# Reading the interface between a minibinder and a Halomonas protein

The target is a carboxypeptidase regulatory-like domain-containing protein from Halomonas elongata: MPRQVDFPEAEYAALEKTGNAALSGRLTLDTASGTVVGGGETISVAPVTTYSAEAAEQALAGRAVERADPRARAYTHTTRTDGNGYFMLRGLPSGNFYVSGSLVDPTSGQRRVIIHEVGLRDGQHREIQLNR

The starting binder has 92 residues: MTAEELLEEFKRSPPYQFWRRAVERKRARGGITERIVAAELRMARGLIVLLRMRARREGFDPEEIREMRRELEAELEQWLRDLLEESRRRRQ

A model of the two together, with the target as the first chain:
């Protein structure tokens, strides 16, 4: 899907790329057959902006989204879950973030996207359940 | 939280404030034209998406979200129109 929202230079210029906050959690999916653990999956942490919100909304609707402008990608932090679905990211600035992961629902074979909006204060370590 | 409270909180948020200040900078530099109004309404689409995402997270139902969206859109359009008329008067 092409992006309808242009890259907002001023919004990103006001953001820090790194800081001293941390985010940890676990990626899971609730299905009719029980909870599925998202091991070995990519976790993405991107600042909430007018630009990233469009991508998040489209991804939650199950639509593929055009790759982000390189300038926006410079503000995105990534990691991978371990075999038990746990992840950790350090060096995050304060702010609000879309925390995203995906995993395959074994009952349908469909890859399901999970996105939570998470706020971080300076120096905060926040633990979340990234699940749907 | 009420829809009114969410909208007021949203208007205090950085994305909203940055958009608004970008419009004010254009106003001060050379004034607001019809072309600028159209461009800024397109940029405001991102604000509308942010509002929808925040309202869903807060548990508002789709009808409440549609009303919040309509209210914000009307307010932004009216504000841009007011700036356009102000700028037209200055150029006379």
């Amino acid at each position: 899907m092409p992006r309808q929202v242009d890259f907002p230079e001023a919004e990103y210029a006001a953001l820090e790329k790194t800081g001293n906050a941390a985010l940890s959690g676990r990626l899971t999916l609730d299905t009719a057959s029980g909870t599925v653990v998202g091991g070995g999956e990519t976790i993405s942490v991107a600042p909430v902006t007018t630009y990233s919100a469009e991508a998040a909304e489209q991804a939650l609707a199950g639509r593929a989204v055009e790759r982000a402008d390189p300038r926006a990608r410079a503000y995105t932090h990534t990691t991978r879950t371990d075999g038990n679905g746990y992840f950790m990211l350090r060096g995050l600035p304060s702010g609000n973030f879309y925390v995203s992961g995906s995993l395959v629902d074994p009952t349908s074979g469909q890859r399901r996207v999970i996105i939570h909006e998470v706020g971080l204060r300076d120096g905060q370590h926040r633990e979340i359940q990234l699940n749907r | 939280m009420t829809a009114e409270e969410l909208l007021e909180e949203f208007k205090r948020s950085p994305p909203y404030q940055f958009w608004r200040r970008a419009v004010e900078r254009k106003r001060a530099r050379g004034g607001i034209t019809e072309r600028i109004v159209a461009a800024e309404l397109r940029m405001a689409r991102g604000l509308i998406v942010l509002l929808r995402m925040r309202a869903r997270r807060e548990g508002f139902d789709p009808e409440e979200i549609r009303e919040m969206r309509r209210e914000l859109e009307a307010e932004l359009e009216q504000w841009l129109r007011d700036l356009l008329e102000e700028s037209r008067r200055r150029r006379q």

The site combines the target's N-terminal loop, around Gln4 to Asp6, a helix carrying Glu11 and Ala14, the largely helical stretch from Thr50 to Leu60, and strand residues including Tyr98 and Glu117. The binder lays helix 3 across it, with helix 2 alongside. All structures and binding outcomes here are computed, and none is measured. Each variant is made from the best design so far, the working design, and compared with it.

## 1. p.Arg54Gly

The binder's Arg54, in helix 3, forms a salt bridge with target Glu117. The p.Arg54Gly variant is predicted to bind about as well as the working design. Glycine makes no lasting contact, so the bridge seems dispensable. Arg54 stays.

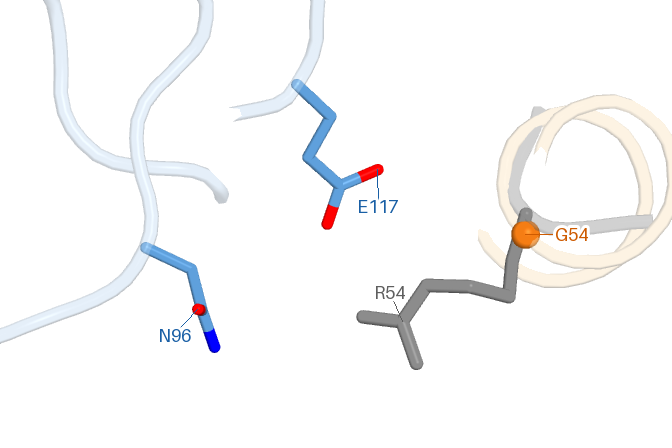
The p.Arg54Gly mutation near target Asn96 and Glu117, with the old residue gray, the new one orange and the target's residues blue. These views use one predicted model apiece and draw its polar contacts as dashes; the text counts only contacts that most of the models share.

## 2. p.Phe18Leu and p.Leu50Ala

The binder's Phe18, in helix 2, rests on target Ala14, and its Leu50, in helix 3, on Thr49, Thr50 and Ala53. The prediction for the pair is impaired binding. Leu18 reaches target Glu11 and Ala14, but Ala50 only grazes Ala53 and Tyr98. Reduced nonpolar burial may outweigh a new hydrogen bond from binder Arg57 to the target's Glu117 backbone, though neither mutation is isolated. Both are dropped.

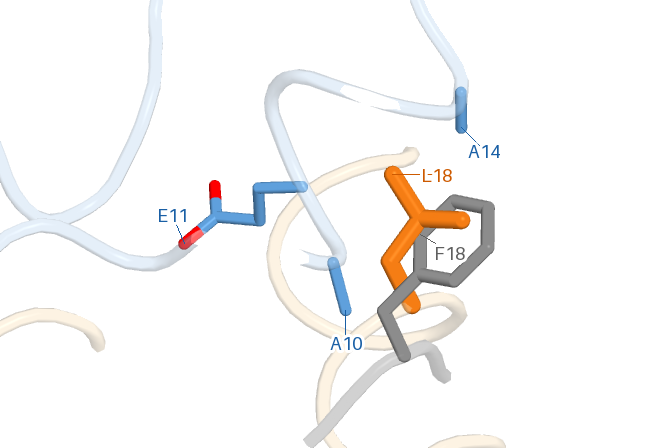
The p.Phe18Leu mutation with target Ala10, Glu11 and Ala14.

## 3. p.Val49Lys

The binder's Val49, in helix 3, sits against target Ala53, Glu54 and Glu57. Lysine here tends to worsen modelled binding greatly, and no reliable pose emerges. Despite the nearby acids, this spot probably needs packing against alanine and the glutamates' carbon stems, which a flexible, charged residue supplies poorly. Val49 stays.

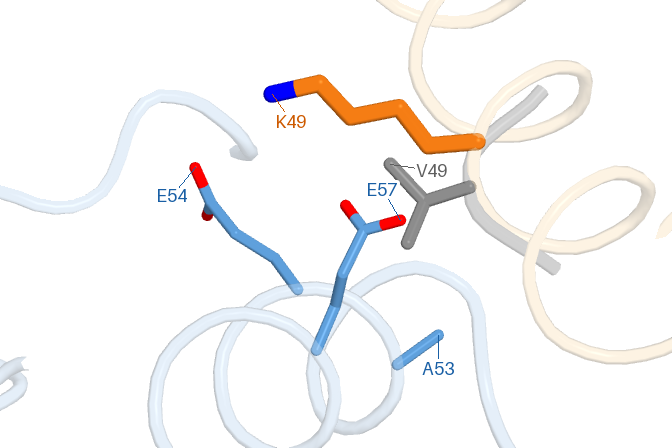
The p.Val49Lys variant laid onto the earlier pose, with target Ala53, Glu54 and Glu57.

## 4. p.Met43Gln

The binder's Met43, in helix 3, lies against target Asp6. Relative to the working design, p.Met43Gln is predicted to bind better. Glutamine keeps that contact and adds a hydrogen bond to the Asp6 backbone, suggesting that an amide of similar length suits the loop's exposed peptide groups. This becomes the working design.

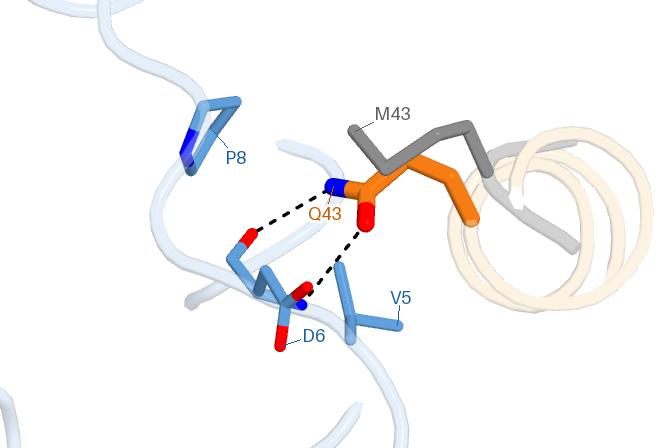
The p.Met43Gln mutation with target Val5, Asp6 and Pro8.

## 5. p.Gly46Glu

The binder's Gly46, in helix 3, just brushes target Val5 and Thr50. The p.Gly46Glu variant is expected to bind far less avidly than the working design. It cannot be placed with confidence, plausibly because glutamate brings bulk and charge into a close approach to an acidic surface. Gly46 stays.

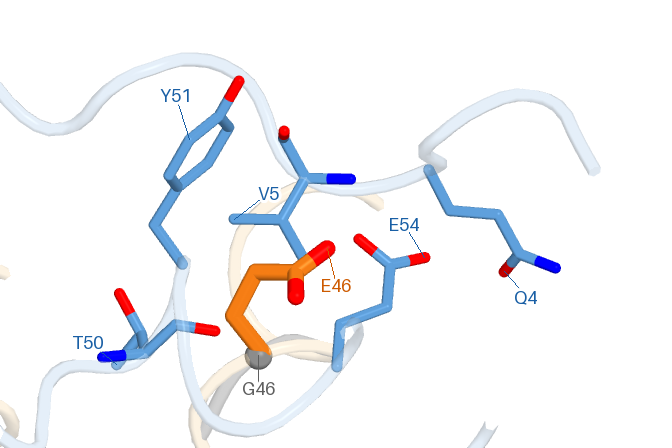
The p.Gly46Glu variant laid onto the earlier pose, with target Gln4, Val5, Thr50, Tyr51 and Glu54.

## 6. p.Gly46Ala

The same glycine, skimming target Val5 and Thr50, now becomes alanine. The model indicates essentially unaltered binding. The methyl group settles against both residues, while binder Leu47 loses its contact with target Thr50, so gain and loss may cancel. Glycine is retained.

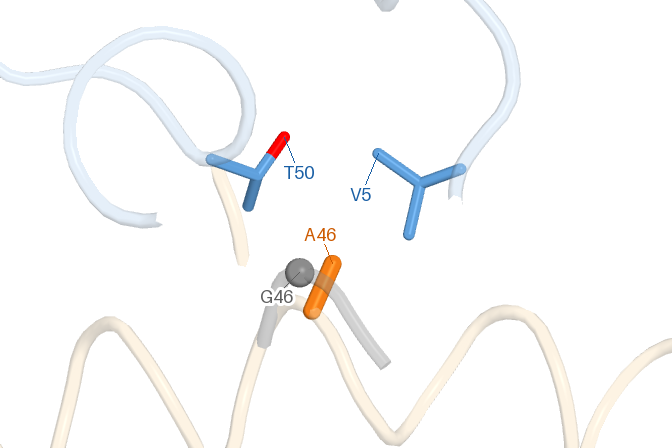
The p.Gly46Ala mutation with target Val5 and Thr50.

## 7. p.Arg54Phe

Consider p.Arg54Phe, which replaces the binder arginine paired with target Glu117. It tends to worsen predicted binding. The ring finds no stable partner, binder Arg45 loses a hydrogen bond to target Gln4, and binder Met53 and Arg56 lose hold of target Glu57. Since glycine is tolerated, the likelier cause is the ring unsettling the helix's fit, rather than the missing bridge. The mutation is dropped.

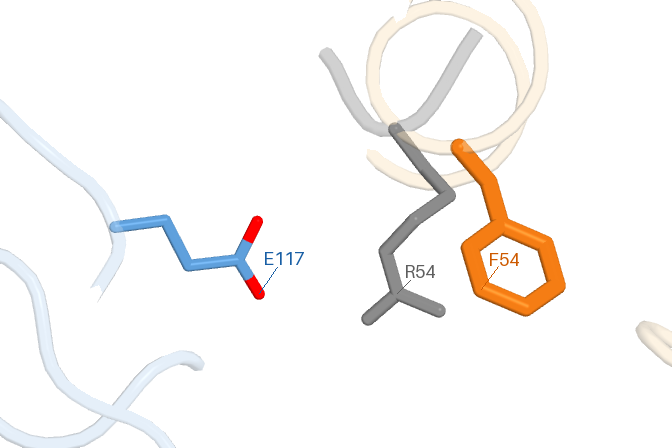
The p.Arg54Phe mutation with target Glu117.

## 8. p.Phe18Tyr

In the working design, binder Phe18 covers target Ala10, Glu11 and Ala14. With p.Phe18Tyr, computed binding is about the same. The ring still meets Glu11 and Ala14, and its hydroxyl finds no partner, so it seems to offer nothing extra. Phe18 stays.

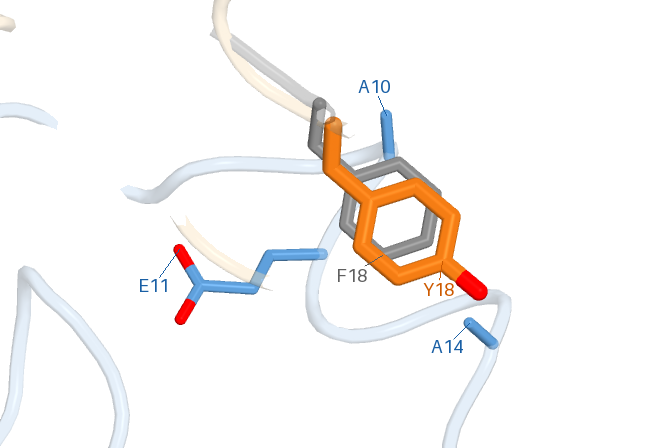
The p.Phe18Tyr mutation with target Ala10, Glu11 and Ala14.

## 9. p.Gln43Thr

The binder's Gln43 leans on target Asp6 and hydrogen-bonds to its backbone. The p.Gln43Thr variant is predicted to bind less avidly than the working design. Threonine makes no sustained contact, which suggests that polarity is useful here only with enough reach. Gln43 stays.

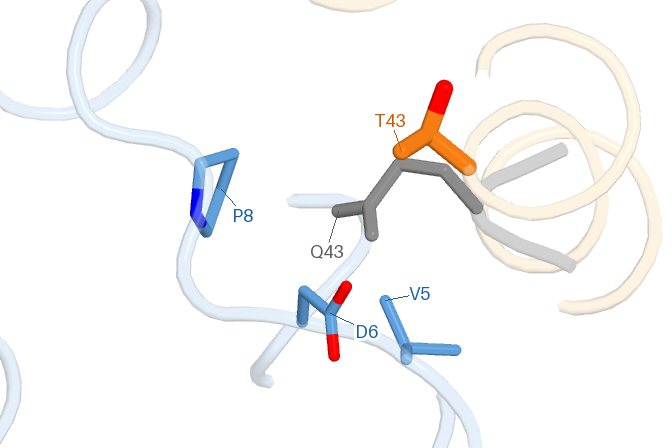
The p.Gln43Thr mutation with target Val5, Asp6 and Pro8.

## 10. p.Gly46Leu

Leucine replaces binder Gly46, which lightly touches target Val5 and Thr50. The prediction is severely impaired binding, with no dependable pose. Leucine is uncharged, so size looks like the problem it shares with glutamate: the gap apparently admits a methyl group and little more. Gly46 stays.

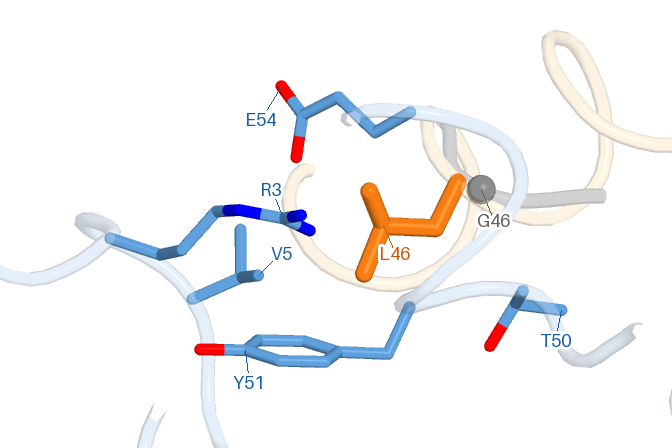
The p.Gly46Leu mutation with target Arg3, Val5, Thr50, Tyr51 and Glu54.

## 11. p.Arg42Tyr and p.Leu47Thr

In helix 3, binder Arg42 grazes target Gln4 and Asp6, and Leu47 rests on target Thr50. Together these mutations tend to worsen modelled binding sharply. Tyr42 lies against Gln4 and hydrogen-bonds to its backbone, but Thr47 scarcely reaches target Thr50. Lost packing or lost positive charge could be responsible, and the pair cannot distinguish them. Neither is kept.

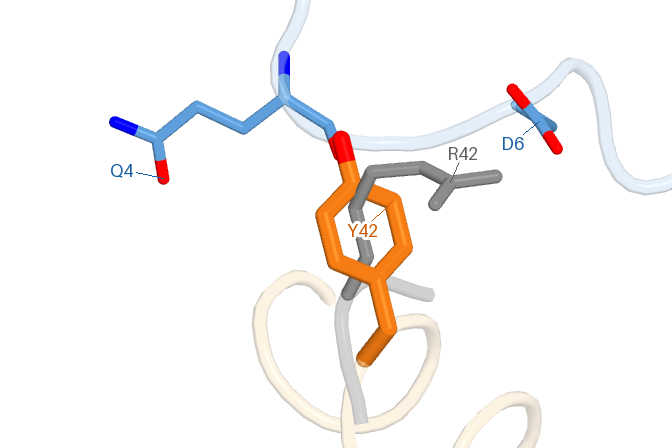
The p.Arg42Tyr mutation with target Gln4 and Asp6.

## 12. p.Pro15Val

The binder's Pro15, in helix 2, sits against target Glu11. Relative to the working design, p.Pro15Val is expected to bind worse. Valine only skims target Glu11, Val48 and Thr50. Binder Gln43 trades its hold on Asp6 for a hydrogen bond to target Thr50, and binder Arg45 releases Gln4, so the cost may come from disturbing the grip on the N-terminal loop. Pro15 stays.

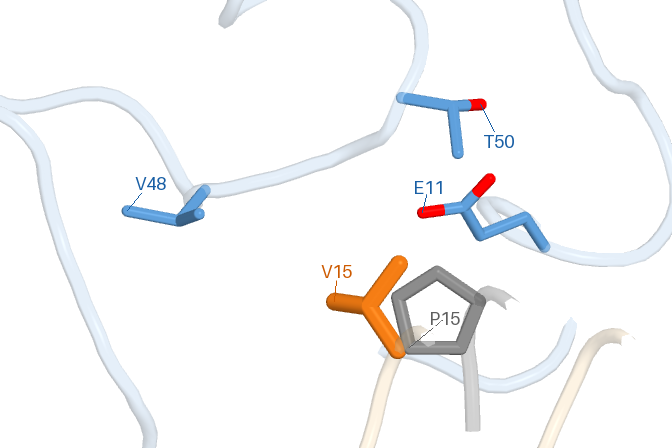
The p.Pro15Val mutation with target Glu11, Val48 and Thr50.

## 13. p.Pro15Asn and p.Trp79Tyr

The binder's Pro15 contacts target Glu11, whereas Trp79, in helix 4, has no regular contact with the target. This variant is predicted to bind about as well as the working design. Asn15 hydrogen-bonds to target Glu11 and the Val48 backbone, Tyr79 stays clear, and binder Gln43 loses its packing against Asp6. The new bonds may merely offset what is lost. Neither mutation is carried forward.

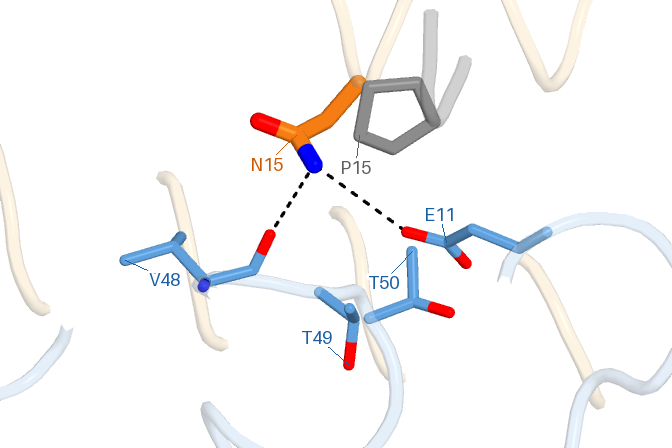
The p.Pro15Asn mutation with target Glu11, Val48, Thr49 and Thr50.

## 14. p.Val49Tyr

The binder's Val49 currently touches target Ala53 and Glu57. For p.Val49Tyr, the model indicates improved binding. Tyrosine spreads across target Val5, Ala53, Glu54 and Glu57 and hydrogen-bonds to Gln4 and Gln58. A ring with a polar tip seems well matched to this nonpolar patch and its polar rim. This becomes the working design.

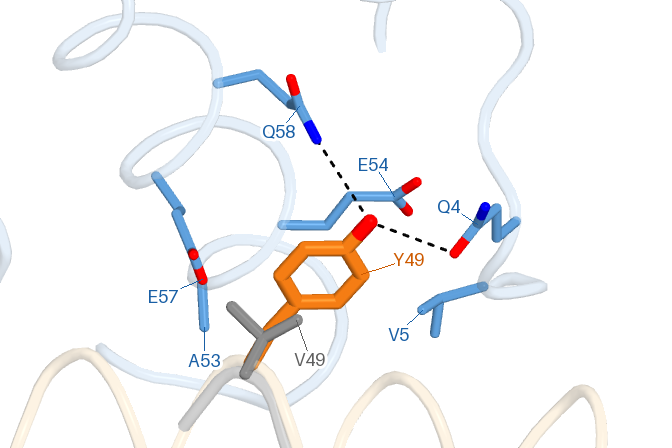
The p.Val49Tyr mutation with target Gln4, Val5, Ala53, Glu54, Glu57 and Gln58.

## 15. p.Tyr49Met

Consider p.Tyr49Met, which replaces the binder ring spanning the target's N-terminal loop and its helix at Ala53. It tends to worsen predicted binding. Methionine keeps target Ala53, Glu54 and Glu57 but gives up Val5 and the hydrogen bonds to Gln4 and Gln58, which plausibly accounts for the decline. Tyr49 stays.

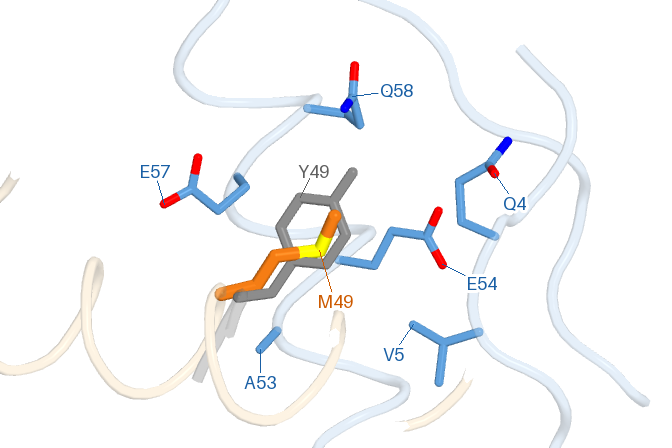
The p.Tyr49Met mutation with target Gln4, Val5, Ala53, Glu54, Glu57 and Gln58.

## 16. p.Tyr49Ile and p.Met53Phe

The binder's Tyr49 covers the patch around target Ala53 and bonds to Gln4 and Gln58. One helical turn along, Met53 meets target Ala56, Glu57, Leu60 and Tyr98. Relative to the working design, the variant carrying both mutations is predicted to bind better.

Ile49 rests on target Ala53, Glu54 and Glu57, and Phe53 on Ala56, Glu57 and Tyr98. The salt bridges also rearrange: binder Arg45 engages target Glu54 and Glu57, while binder Arg42, Arg54 and Arg56 lose their bridges to Asp6, Glu117 and Glu57, respectively. Less flexible nonpolar side chains may seat the helix better, but neither mutation can be credited alone. Both enter the working design.

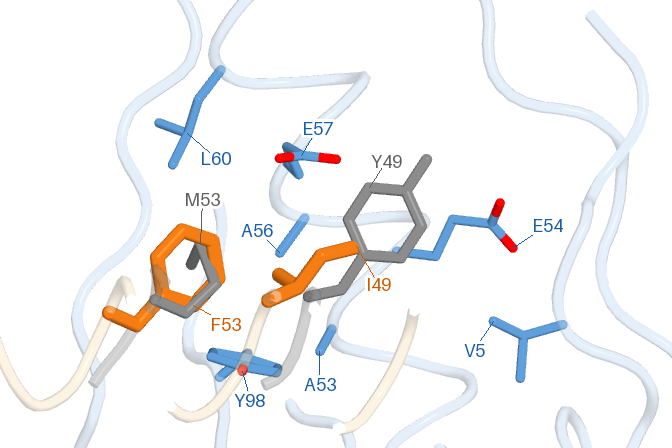
The p.Tyr49Ile and p.Met53Phe mutations with target Val5, Ala53, Glu54, Ala56, Glu57, Leu60 and Tyr98.

## 17. p.Leu50Thr

The binder's Leu50 lies on target Thr49, Thr50 and Ala53. The p.Leu50Thr variant is expected to bind about as well as the working design. Threonine shifts to target Val48, and binder Arg45 loses Glu57. In possible compensation, binder Phe53 reaches target Leu60, the Arg54 backbone hydrogen-bonds to target Glu117, and Arg57 bonds to target Asn96. Leu50 stays.

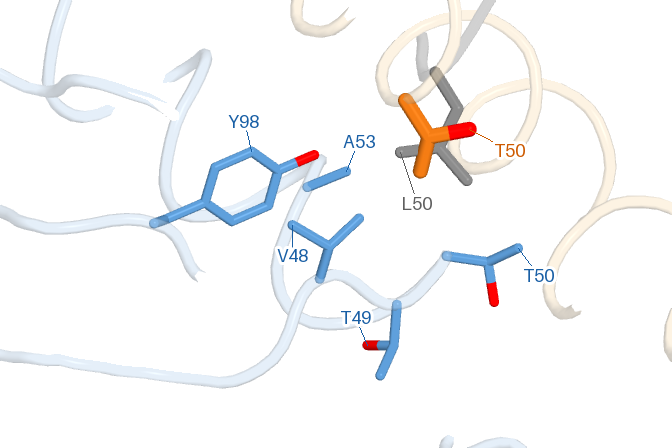
The p.Leu50Thr mutation with target Val48, Thr49, Thr50, Ala53 and Tyr98.

## 18. p.Arg42Ser and p.Ile49Met

The binder's Arg42 brushes target Gln4 and Val5, while Ile49 sits on Ala53, Glu54 and Glu57. The prediction for the pair is greatly impaired binding. Ser42 hydrogen-bonds to the Gln4 backbone, and Met49 keeps isoleucine's partners. Binder Leu50 slides from target Thr49 and Thr50 to Val48, Phe53 gains target Leu60 and Ile115, and Arg45 loses Glu57. These shifts do not readily explain so large a drop. Lost charge or greater flexibility may contribute, and both mutations are discarded.

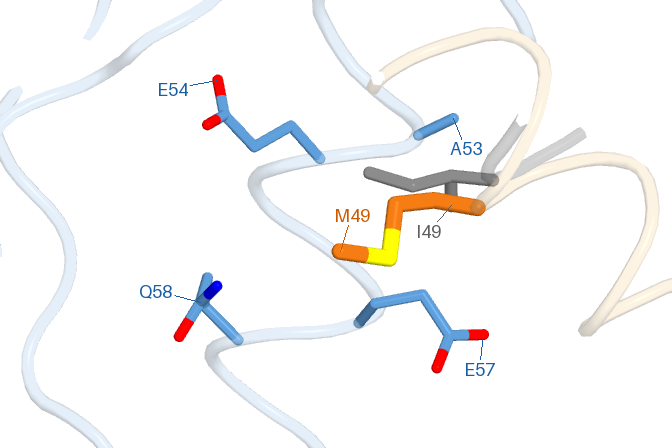
The p.Ile49Met mutation with target Ala53, Glu54, Glu57 and Gln58.

## 19. p.Arg52Asn

The binder's Arg52, in helix 3, forms a salt bridge with target Glu57. Asparagine here tends to leave modelled binding alone. It makes no persistent contact, but binder Phe53 gains target Ala53 and Leu60, which may make up for the bridge. Arg52 stays.

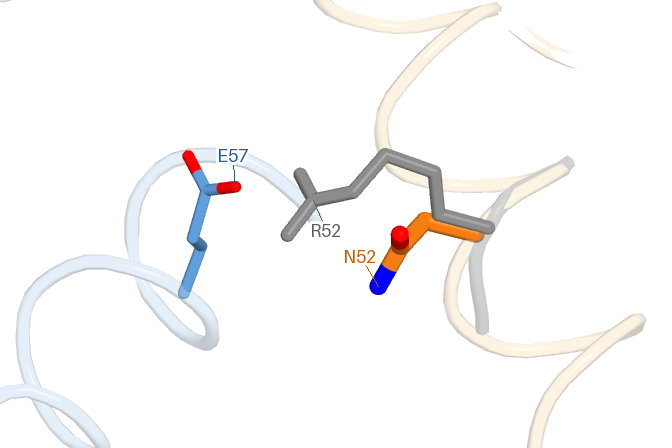
The p.Arg52Asn mutation with target Glu57.

## The resulting design and the target's preferences

The best design overall is variant 16, which differs from the start by p.Met43Gln, p.Val49Ile and p.Met53Phe: MTAEELLEEFKRSPPYQFWRRAVERKRARGGITERIVAAELRQARGLIILLRFRARREGFDPEEIREMRRELEAELEQWLRDLLEESRRRRQ

Its interface is modelled with confidence, and it is predicted to bind far better than the starting binder.

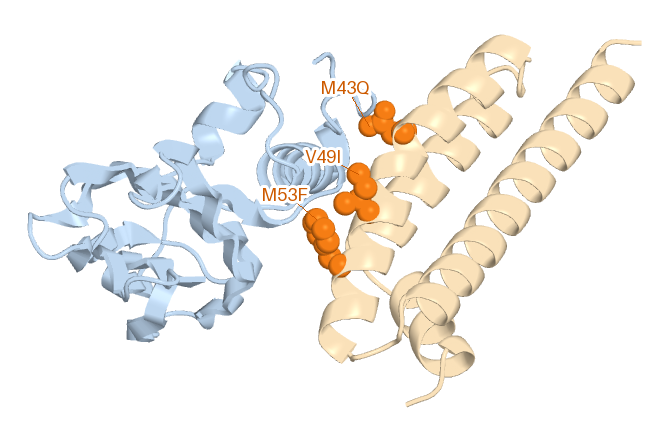
The final complex, with the target pale blue, the binder pale orange and the side chains that differ from the start as orange spheres.

The predictions favor a largely nonpolar face on binder helix 3, set against the target helix around Ala53. Position 49 does best with isoleucine paired with Phe53, which reaches target Tyr98. Alongside Met53, tyrosine at 49 is preferred to valine or methionine, and lysine is strongly disfavored. Leu47 and Leu50 extend this face over target Thr50, although position 50 tolerates threonine.

Toward the target's N-terminal loop, the predictions favor glutamine at binder position 43, long and polar enough to bond to the Asp6 backbone. Position 46 should stay as small as glycine or alanine. In helix 2, either phenylalanine or tyrosine serves at 18, and proline is preferred to valine at 15.

Binder arginines complement the acidic rim, with Arg45 meeting target Glu54 and Glu57, and Arg57 meeting Glu117. The bridges from Arg52 and Arg54 each appear expendable, though phenylalanine at 54 is disfavored. Replacing Arg42 calls for caution: both variants that do so are predicted to bind far worse, but each carries a second mutation.